Biochemist: The target is a peptidoglycan DD-metalloendopeptidase family protein from Phenylobacterium sp.: REHEGVDYVATAGQTVTAPISGYVSKIGYAYPDDQTLRFVEIDNPALHLTARVFYVDPGVAVGDAVAIGHPIGAAHSLQQRYRGITDHVHLEIAEAGQKVDAQRLILARNETVPVEAAGD

The starting binder is a nanobody: QVQLQESGGGLVQAGGSLRLSCAAAGRTSSILTVGWFRQAPGKEREFVGTMFLEVGKTYYADSVKGRFIISRDNAKNTVYLQMNSLKPEDTAVYYCAAKLDSDSTGWGYYYWGQGTQVTVSS

A model of the two together, with the target as the first chain:
């Protein structure tokens, strides 16, 4: 399967935390044909960033404020859809509506203000 | 497609109040939030506050918290920014912006108004 984003190993039921601060803007589905695999979307309008964390049973609701590191739910097992795969969560980040390298942005946030617009 | 128009800007004395309006037209049913931003000359655009339309929750930047209030007209596609206890540093062009939801294959988009000038004199 081709992915745009970053995968983090996570045992089913493991607590998943917010990768950015912001406001929960959407609880959605990773695939149109599967209502068991969901995502939490967090919007940070001050930084022009939006993050989606996939394969999470949500522990938050649309409109909630979250800080970076705040629990947002629990990892959902991927075994029903992808037998034998290592269970993980998947992170995607967009800046101004364009997907960007999530790992680079996460590292930059540890030390500085948000980076300028970037490509994949 | 969504079009946004701000109104209500003007000149006001420090300590005064002003109410801005953001009227939305077009495909307004897909709007998730309406936010307010401002930009002073020579500065980057700054987030002021936002309202989630479905649940009515509001959030504000620290610089305006307790002084600015976002509200909505129940009958229509208009969001307001009530600005109280205004300071000269609140002088800026104020923009409203709508974040629209998209399906699971796309990302939300911000649509911007043209802006309205607010000038706070000492």
């Amino acid at each position: 399967r081709e992915h745009e984003g970053v995968d983090y190993v996570a045992t089913a039921g493991q607590t998943v935390t917010a990768p950015i601060s912001g406001y929960v803007s959407k609880i959605g589905y990773a695939y149109p044909d599967d209502q068991t695999l969901r995502f939490v979307e967090i919007d940070n309008p001050a930084l022009h960033l939006t993050a989606r964390v996939f394969y999470v049973d949500p522990g938050v609701a649309v409109g909630d404020a979250v800080a970076i590191g705040h629990p947002i739910g629990a990892a959902h097992s991927l075994q029903q859809r992808y037998r034998g795969i290592t269970d993980h969560v998947h992170l995607e980040i967009a800046e101004a509506g364009q997907k960007v390298d999530a790992q680079r942005l996460i590292l930059a946030r540890n030390e500085t203000v948000p980076v300028e617009a970037a490509g994949d | 497609q969504v079009q946004l128009q701000e109104s209500g800007g003007g000149l006001v004395q420090a300590g005064g109040s002003l109410r801005l309006s953001c009227a939305a037209a077009g495909r307004t049913s897909s709007i998730l939030t309406v936010g307010w931003f401002r930009q002073a000359p020579g500065k980057e655009r700054e987030f002021v506050g936002t309202m989630f339309l479905e649940v009515g929750k509001t959030y504000y930047a620290d610089s305006v918290k307790g002084r600015f209030i976002i509200s909505r007209d129940n009958a229509k596609n208009t969001v307001y920014l009530q600005m109280n206890s205004l300071k000269p540093e609140d002088t800026a062009v104020y923009y409203c912006a709508a974040k629209l939801d998209s399906d699971s294959t796309g990302w939300g988009y911000y649509y911007w108004g043209q802006g309205t000038q607010v000038t706070v004199s000492s």

Where does it sit?

Structural biologist: Across the target's strands and adjoining loops. Numbering each chain sequentially, CDR2 covers target Y23 and G63, the framework meets target P45, and CDR3 reaches target K26, D43 and R52. Every verdict on binding is computed from predicted structures, with nothing measured.

Biochemist: What does L32I do in CDR1?

Structural biologist: It gives a large predicted gain and is kept. Both side chains only graze target S25, while binder F52 loses its packing there and binder K99 loses a hydrogen bond to target T50. These contacts don't explain the gain.

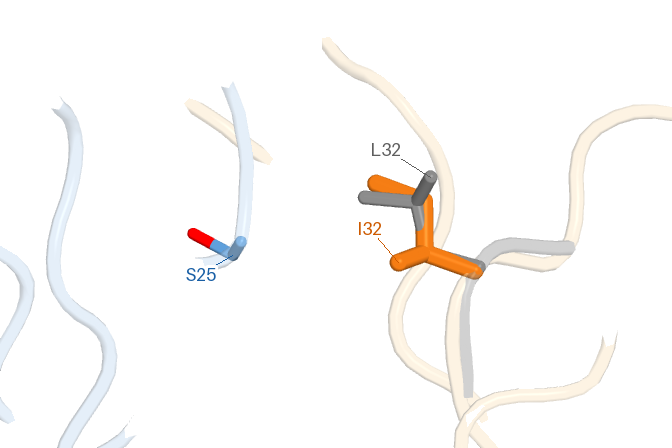
L32I beside target S25, with the old side chain gray, the new one orange and the target blue. Throughout, dashed lines are the polar contacts of just the one model drawn; the text counts only contacts that most of the models share.

Biochemist: And K99L, in CDR3?

Structural biologist: It is predicted to impair binding, so lysine stays. Leucine still rests against target D43 but cannot form lysine's salt bridge, which may account for the loss.

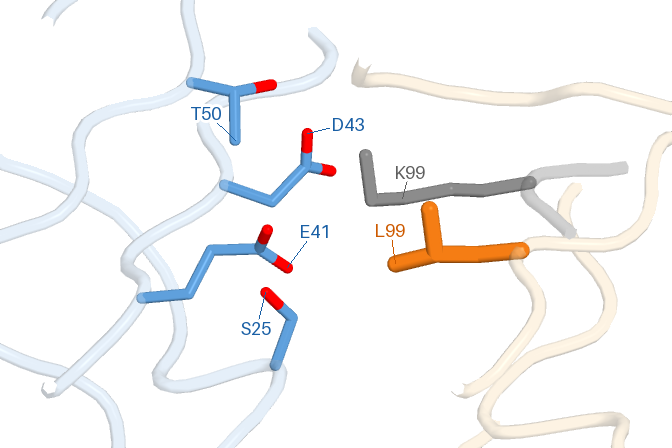
K99L with target S25, E41, D43 and T50.

Biochemist: What about Y109K, further along CDR3?

Structural biologist: A predicted gain, and it is carried forward. Tyrosine has no consistent contact and lysine merely brushes target G97, so the effect may be indirect. Binder K99 switches its salt bridge from target D43 to E41 and gains packing against target S25.

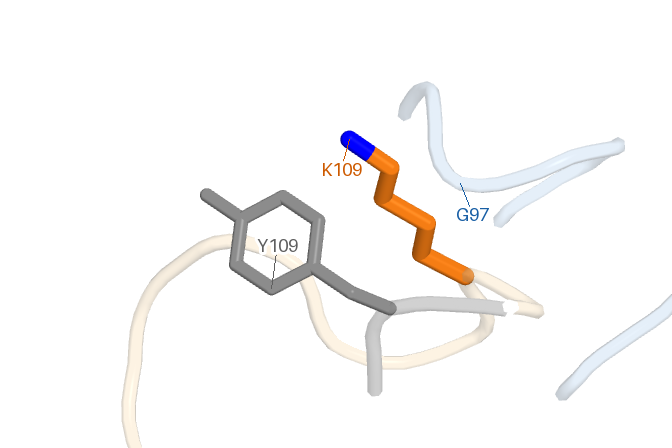
Y109K near target G97.

Biochemist: How does K99L fare in that background?

Structural biologist: The predicted loss is large, and the mutant is dropped. Leucine keeps contact with target D43 but gives up S25 and the E41 salt bridge. This acidic patch seems to favor a positive charge in this pose.

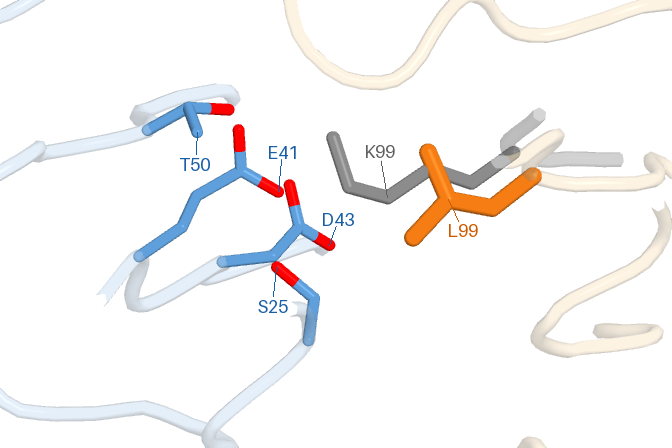
K99L among target S25, E41, D43 and T50.

Biochemist: And S102I, in the same loop?

Structural biologist: Predicted binding is essentially unchanged, so serine stays. Either residue bonds to target R52 through its backbone, which probably makes the side chain unimportant here.

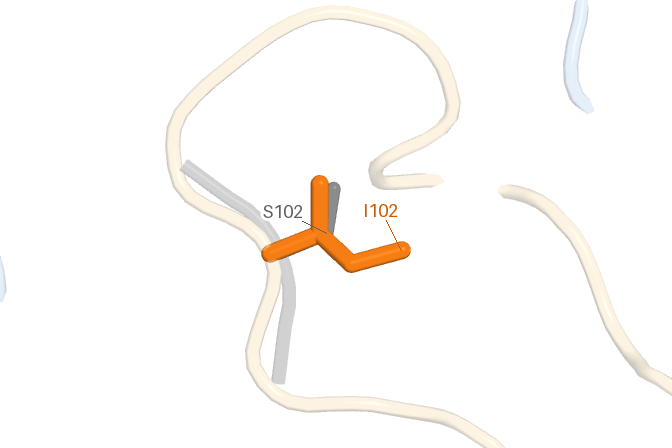
S102I, with no target residue close enough to draw.

Biochemist: What does G108Y do in CDR3?

Structural biologist: It makes no appreciable predicted difference and isn't kept. Glycine hardly reaches the target, whereas tyrosine lies against target A94, G97 and K99. Added contact alone is no guarantee of a gain.

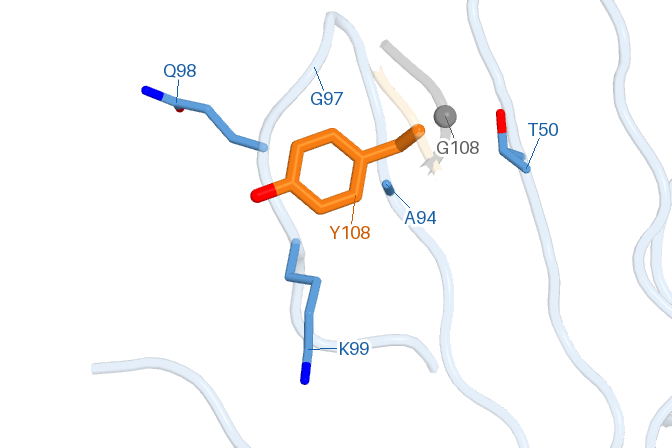
G108Y with target A94, G97 and K99.

Biochemist: What about K57R/Y59F/G108D, spanning CDR2 and CDR3?

Structural biologist: A large predicted loss, so it is discarded. In the best design so far, binder K57 pairs with target D64, and binder Y59 hydrogen-bonds to the target backbone at G63 and A65. Removing the tyrosine hydroxyl could matter, but the mutant has no reliable placement, and no single mutation can be blamed.

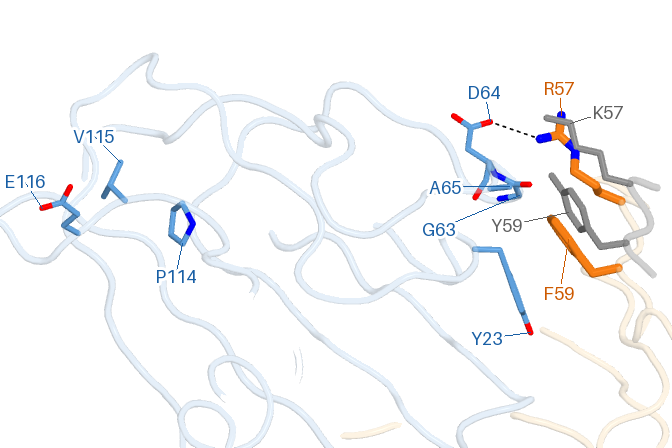
Y59F and K57R with target Y23, G63, D64 and A65.

Biochemist: And Y110S, near the end of CDR3?

Structural biologist: It is predicted to impair binding sharply and is dropped. Tyrosine hydrogen-bonds to target D43 and rests against D43 and P45. Serine is probably too short to do that, though the mutant's pose is uncertain.

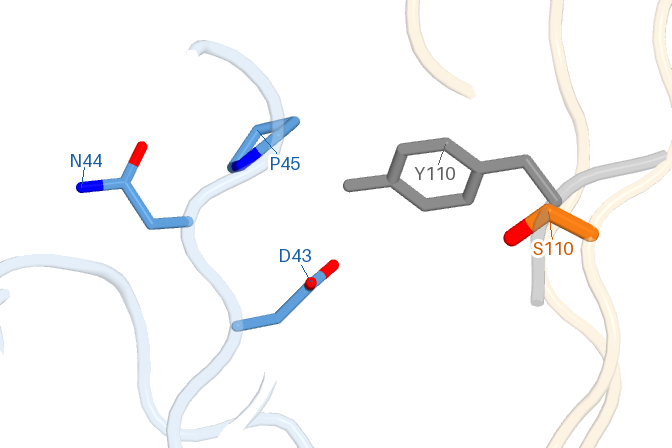
Y110S with target D43, N44 and P45.

Biochemist: How does W107H fare in CDR3?

Structural biologist: It brings a large predicted loss, so tryptophan stays. Histidine retains target T50, R52, A94 and K99 but loses A51, E92 and I93. This surface seems to need the broader, more hydrophobic ring.

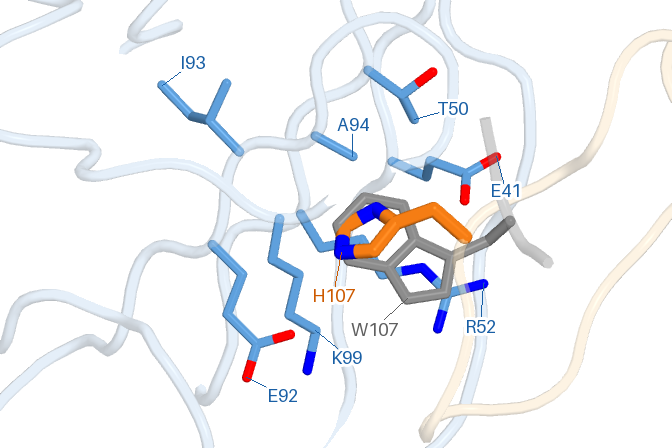
W107H with target T50, R52, E92, I93 and A94.

Biochemist: What about K99Y?

Structural biologist: Predicted binding falls steeply, and lysine remains. Tyrosine preserves packing against target S25 and D43, but a neutral hydrogen bond replaces the E41 salt bridge. Binder S102 and D103 also lose backbone bonds to target R52, so both charge and loop arrangement may contribute.

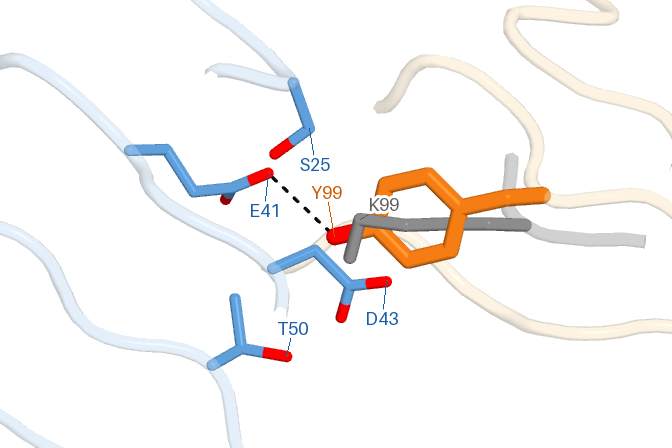
K99Y with target S25, E41, D43 and T50.

Biochemist: And Y110Q?

Structural biologist: That is a large predicted loss, also discarded. Glutamine can hydrogen-bond, yet makes no lasting contact where tyrosine holds target D43 and P45. Together with serine, it suggests that polarity cannot replace the ring.

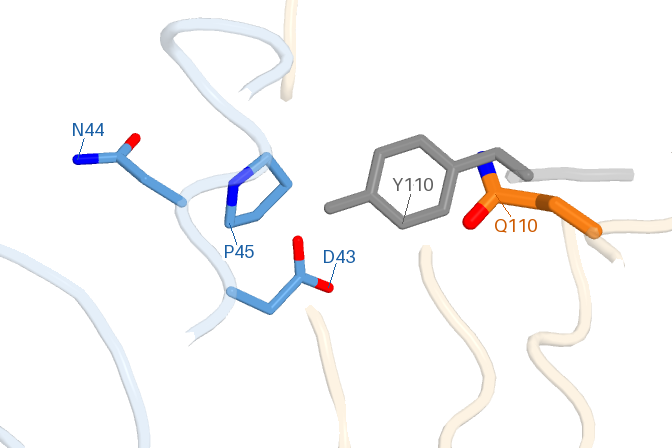
Y110Q with target D43, N44 and P45.

Biochemist: What happens with T50L/K99N/W107K?

Structural biologist: It is predicted to impair binding severely and is set aside. It alters CDR2's contact with target Y23, removes the charge facing target E41 and replaces the broad CDR3 ring. The mutant can't be placed confidently, and these effects can't be separated.

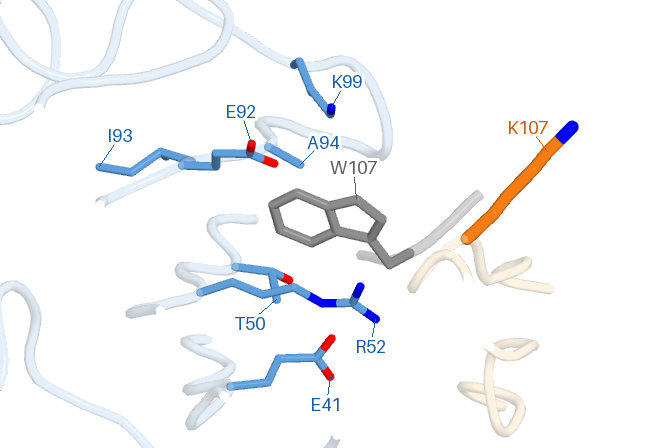
W107K laid onto the earlier design's pose, with target T50, R52, E92 and A94.

Biochemist: And K99L/S102I/G108S, all in CDR3?

Structural biologist: It is predicted to improve binding and becomes the best design so far. The pose shifts. Where glycine made only glancing contact, binder S108 hydrogen-bonds to target E41 through both backbone and side chain. Binder L99 retains only target D43, and binder I102 loses the backbone bond to target R52. Meanwhile, binder D103 and S104 gain backbone bonds to target K26 and Y29, respectively.

Serine may compensate for the lost lysine by satisfying target E41. But G108S never appears alone, so the credit belongs to the combination.

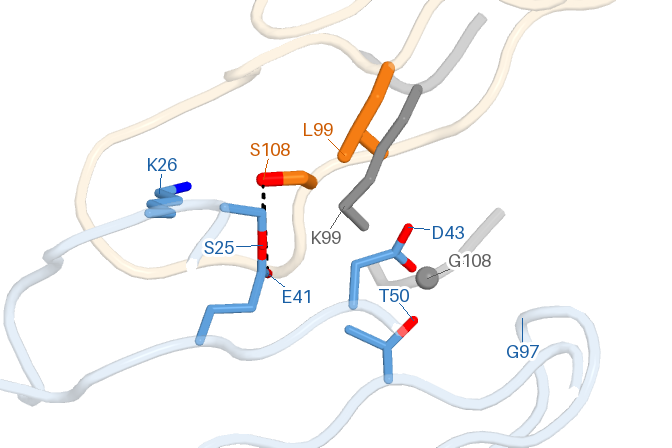
K99L and G108S with target S25, K26, E41 and D43.

Biochemist: What does K57S do in CDR2?

Structural biologist: It causes a large predicted loss, so lysine is retained. The salt bridge to target D64 disappears, and serine only skims target G63. Reach and charge probably both matter, although CDR3 also loses contacts with target Y29 and Y31.

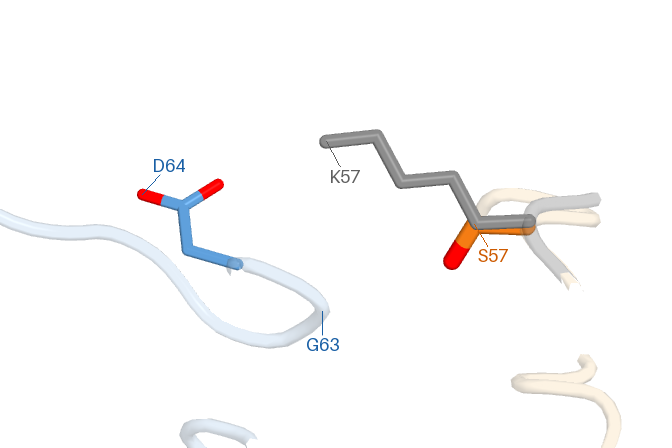
K57S with target G63 and D64.

Biochemist: How about L99A/S104F/Y110R in CDR3?

Structural biologist: Predicted binding is much poorer, and none is kept. Beforehand, binder L99 and Y110 touch target D43, while binder S104 lies against target Y29. No dependable pose emerges afterwards. Replacing Y110 is a plausible cause, given the single mutants, but isn't isolated here.

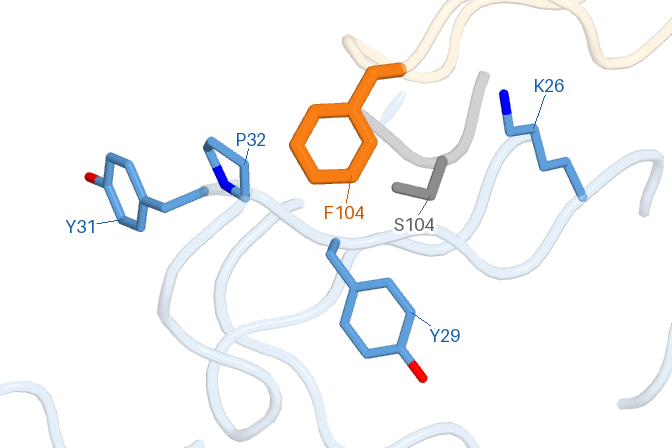
S104F laid onto the earlier design's pose, with target K26, Y29, Y31 and P32.

Biochemist: And D103E/T105L/Y110F, in that same loop?

Structural biologist: A large predicted loss rules it out. Binder E103 keeps the backbone bond to target K26, but binder L105 loses threonine's packing against target Y29 and Y31. Binder F110 lacks the hydroxyl that bonds to target D43 and scarcely reaches it. Either lost interaction could contribute.

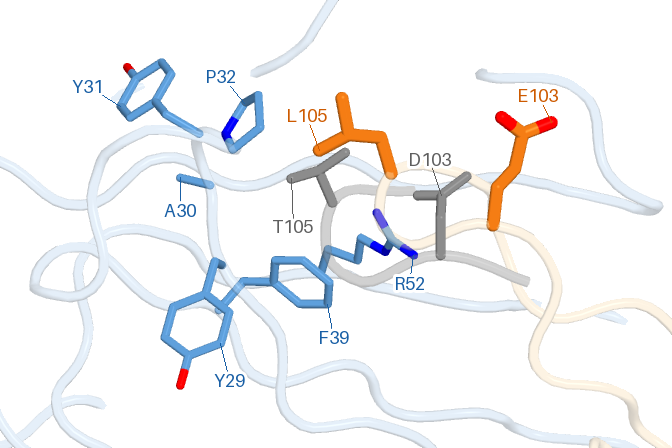
T105L and D103E with target Y29, Y31, P32 and R52.

Biochemist: What about T105G/G106L/S108Y?

Structural biologist: It is predicted to impair binding greatly and is dropped. It removes the CDR3 side chains meeting target Y29, Y31 and E41, and adds bulk at a glycine whose backbone bonds to target K26. The loop may no longer fit, but the pose is too uncertain to tell.

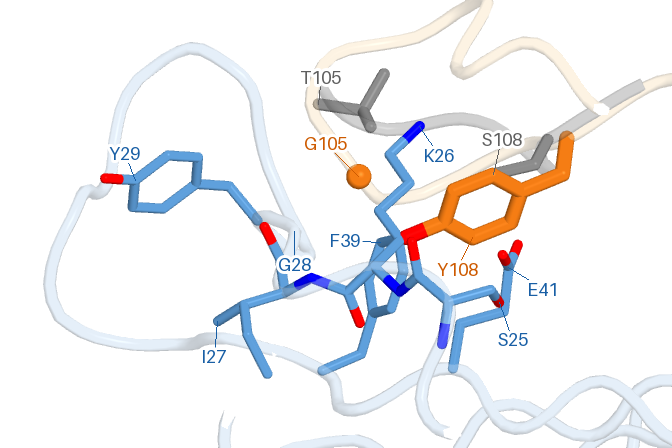
T105G and S108Y laid onto the earlier design's pose, with target K26, Y29, F39 and E41.

Biochemist: Which design is best overall?

Structural biologist: The one carrying L32I/K99L/S102I/G108S/Y109K, a large predicted gain over the start, with a confidently modelled interface: QVQLQESGGGLVQAGGSLRLSCAAAGRTSSIITVGWFRQAPGKEREFVGTMFLEVGKTYYADSVKGRFIISRDNAKNTVYLQMNSLKPEDTAVYYCAALLDIDSTGWSKYYWGQGTQVTVSS

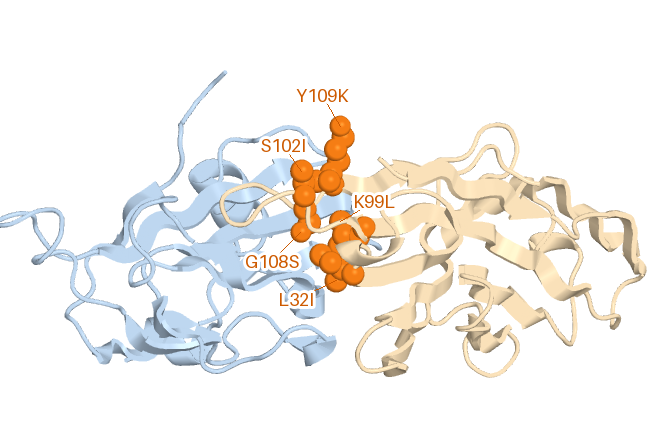
The final complex, with the target pale blue, the binder pale orange and changed side chains as orange spheres.

Biochemist: So what does this target want from a binder?

Structural biologist: The predictions favor aromatic packing supported by well-placed polar groups. They prefer a broad ring at binder 107 over target T50, R52 and A94, tyrosine at binder 110 for target D43, and lysine at binder 57 for target D64. Binder F37 and F47 cover target P45, and binder F52 and Y59 cover target Y23, though none of these is varied alone. Isoleucine is favored at binder 32, for unclear reasons.

Target E41 appears to want a partner: lysine at binder 99, or serine at 108 in the shifted pose, where CDR3 backbone bonds engage target K26, Y29 and R52. The predictions argue against shrinking binder W107 or K57, replacing binder Y110, or removing binder K99's charge without compensating changes in the loop.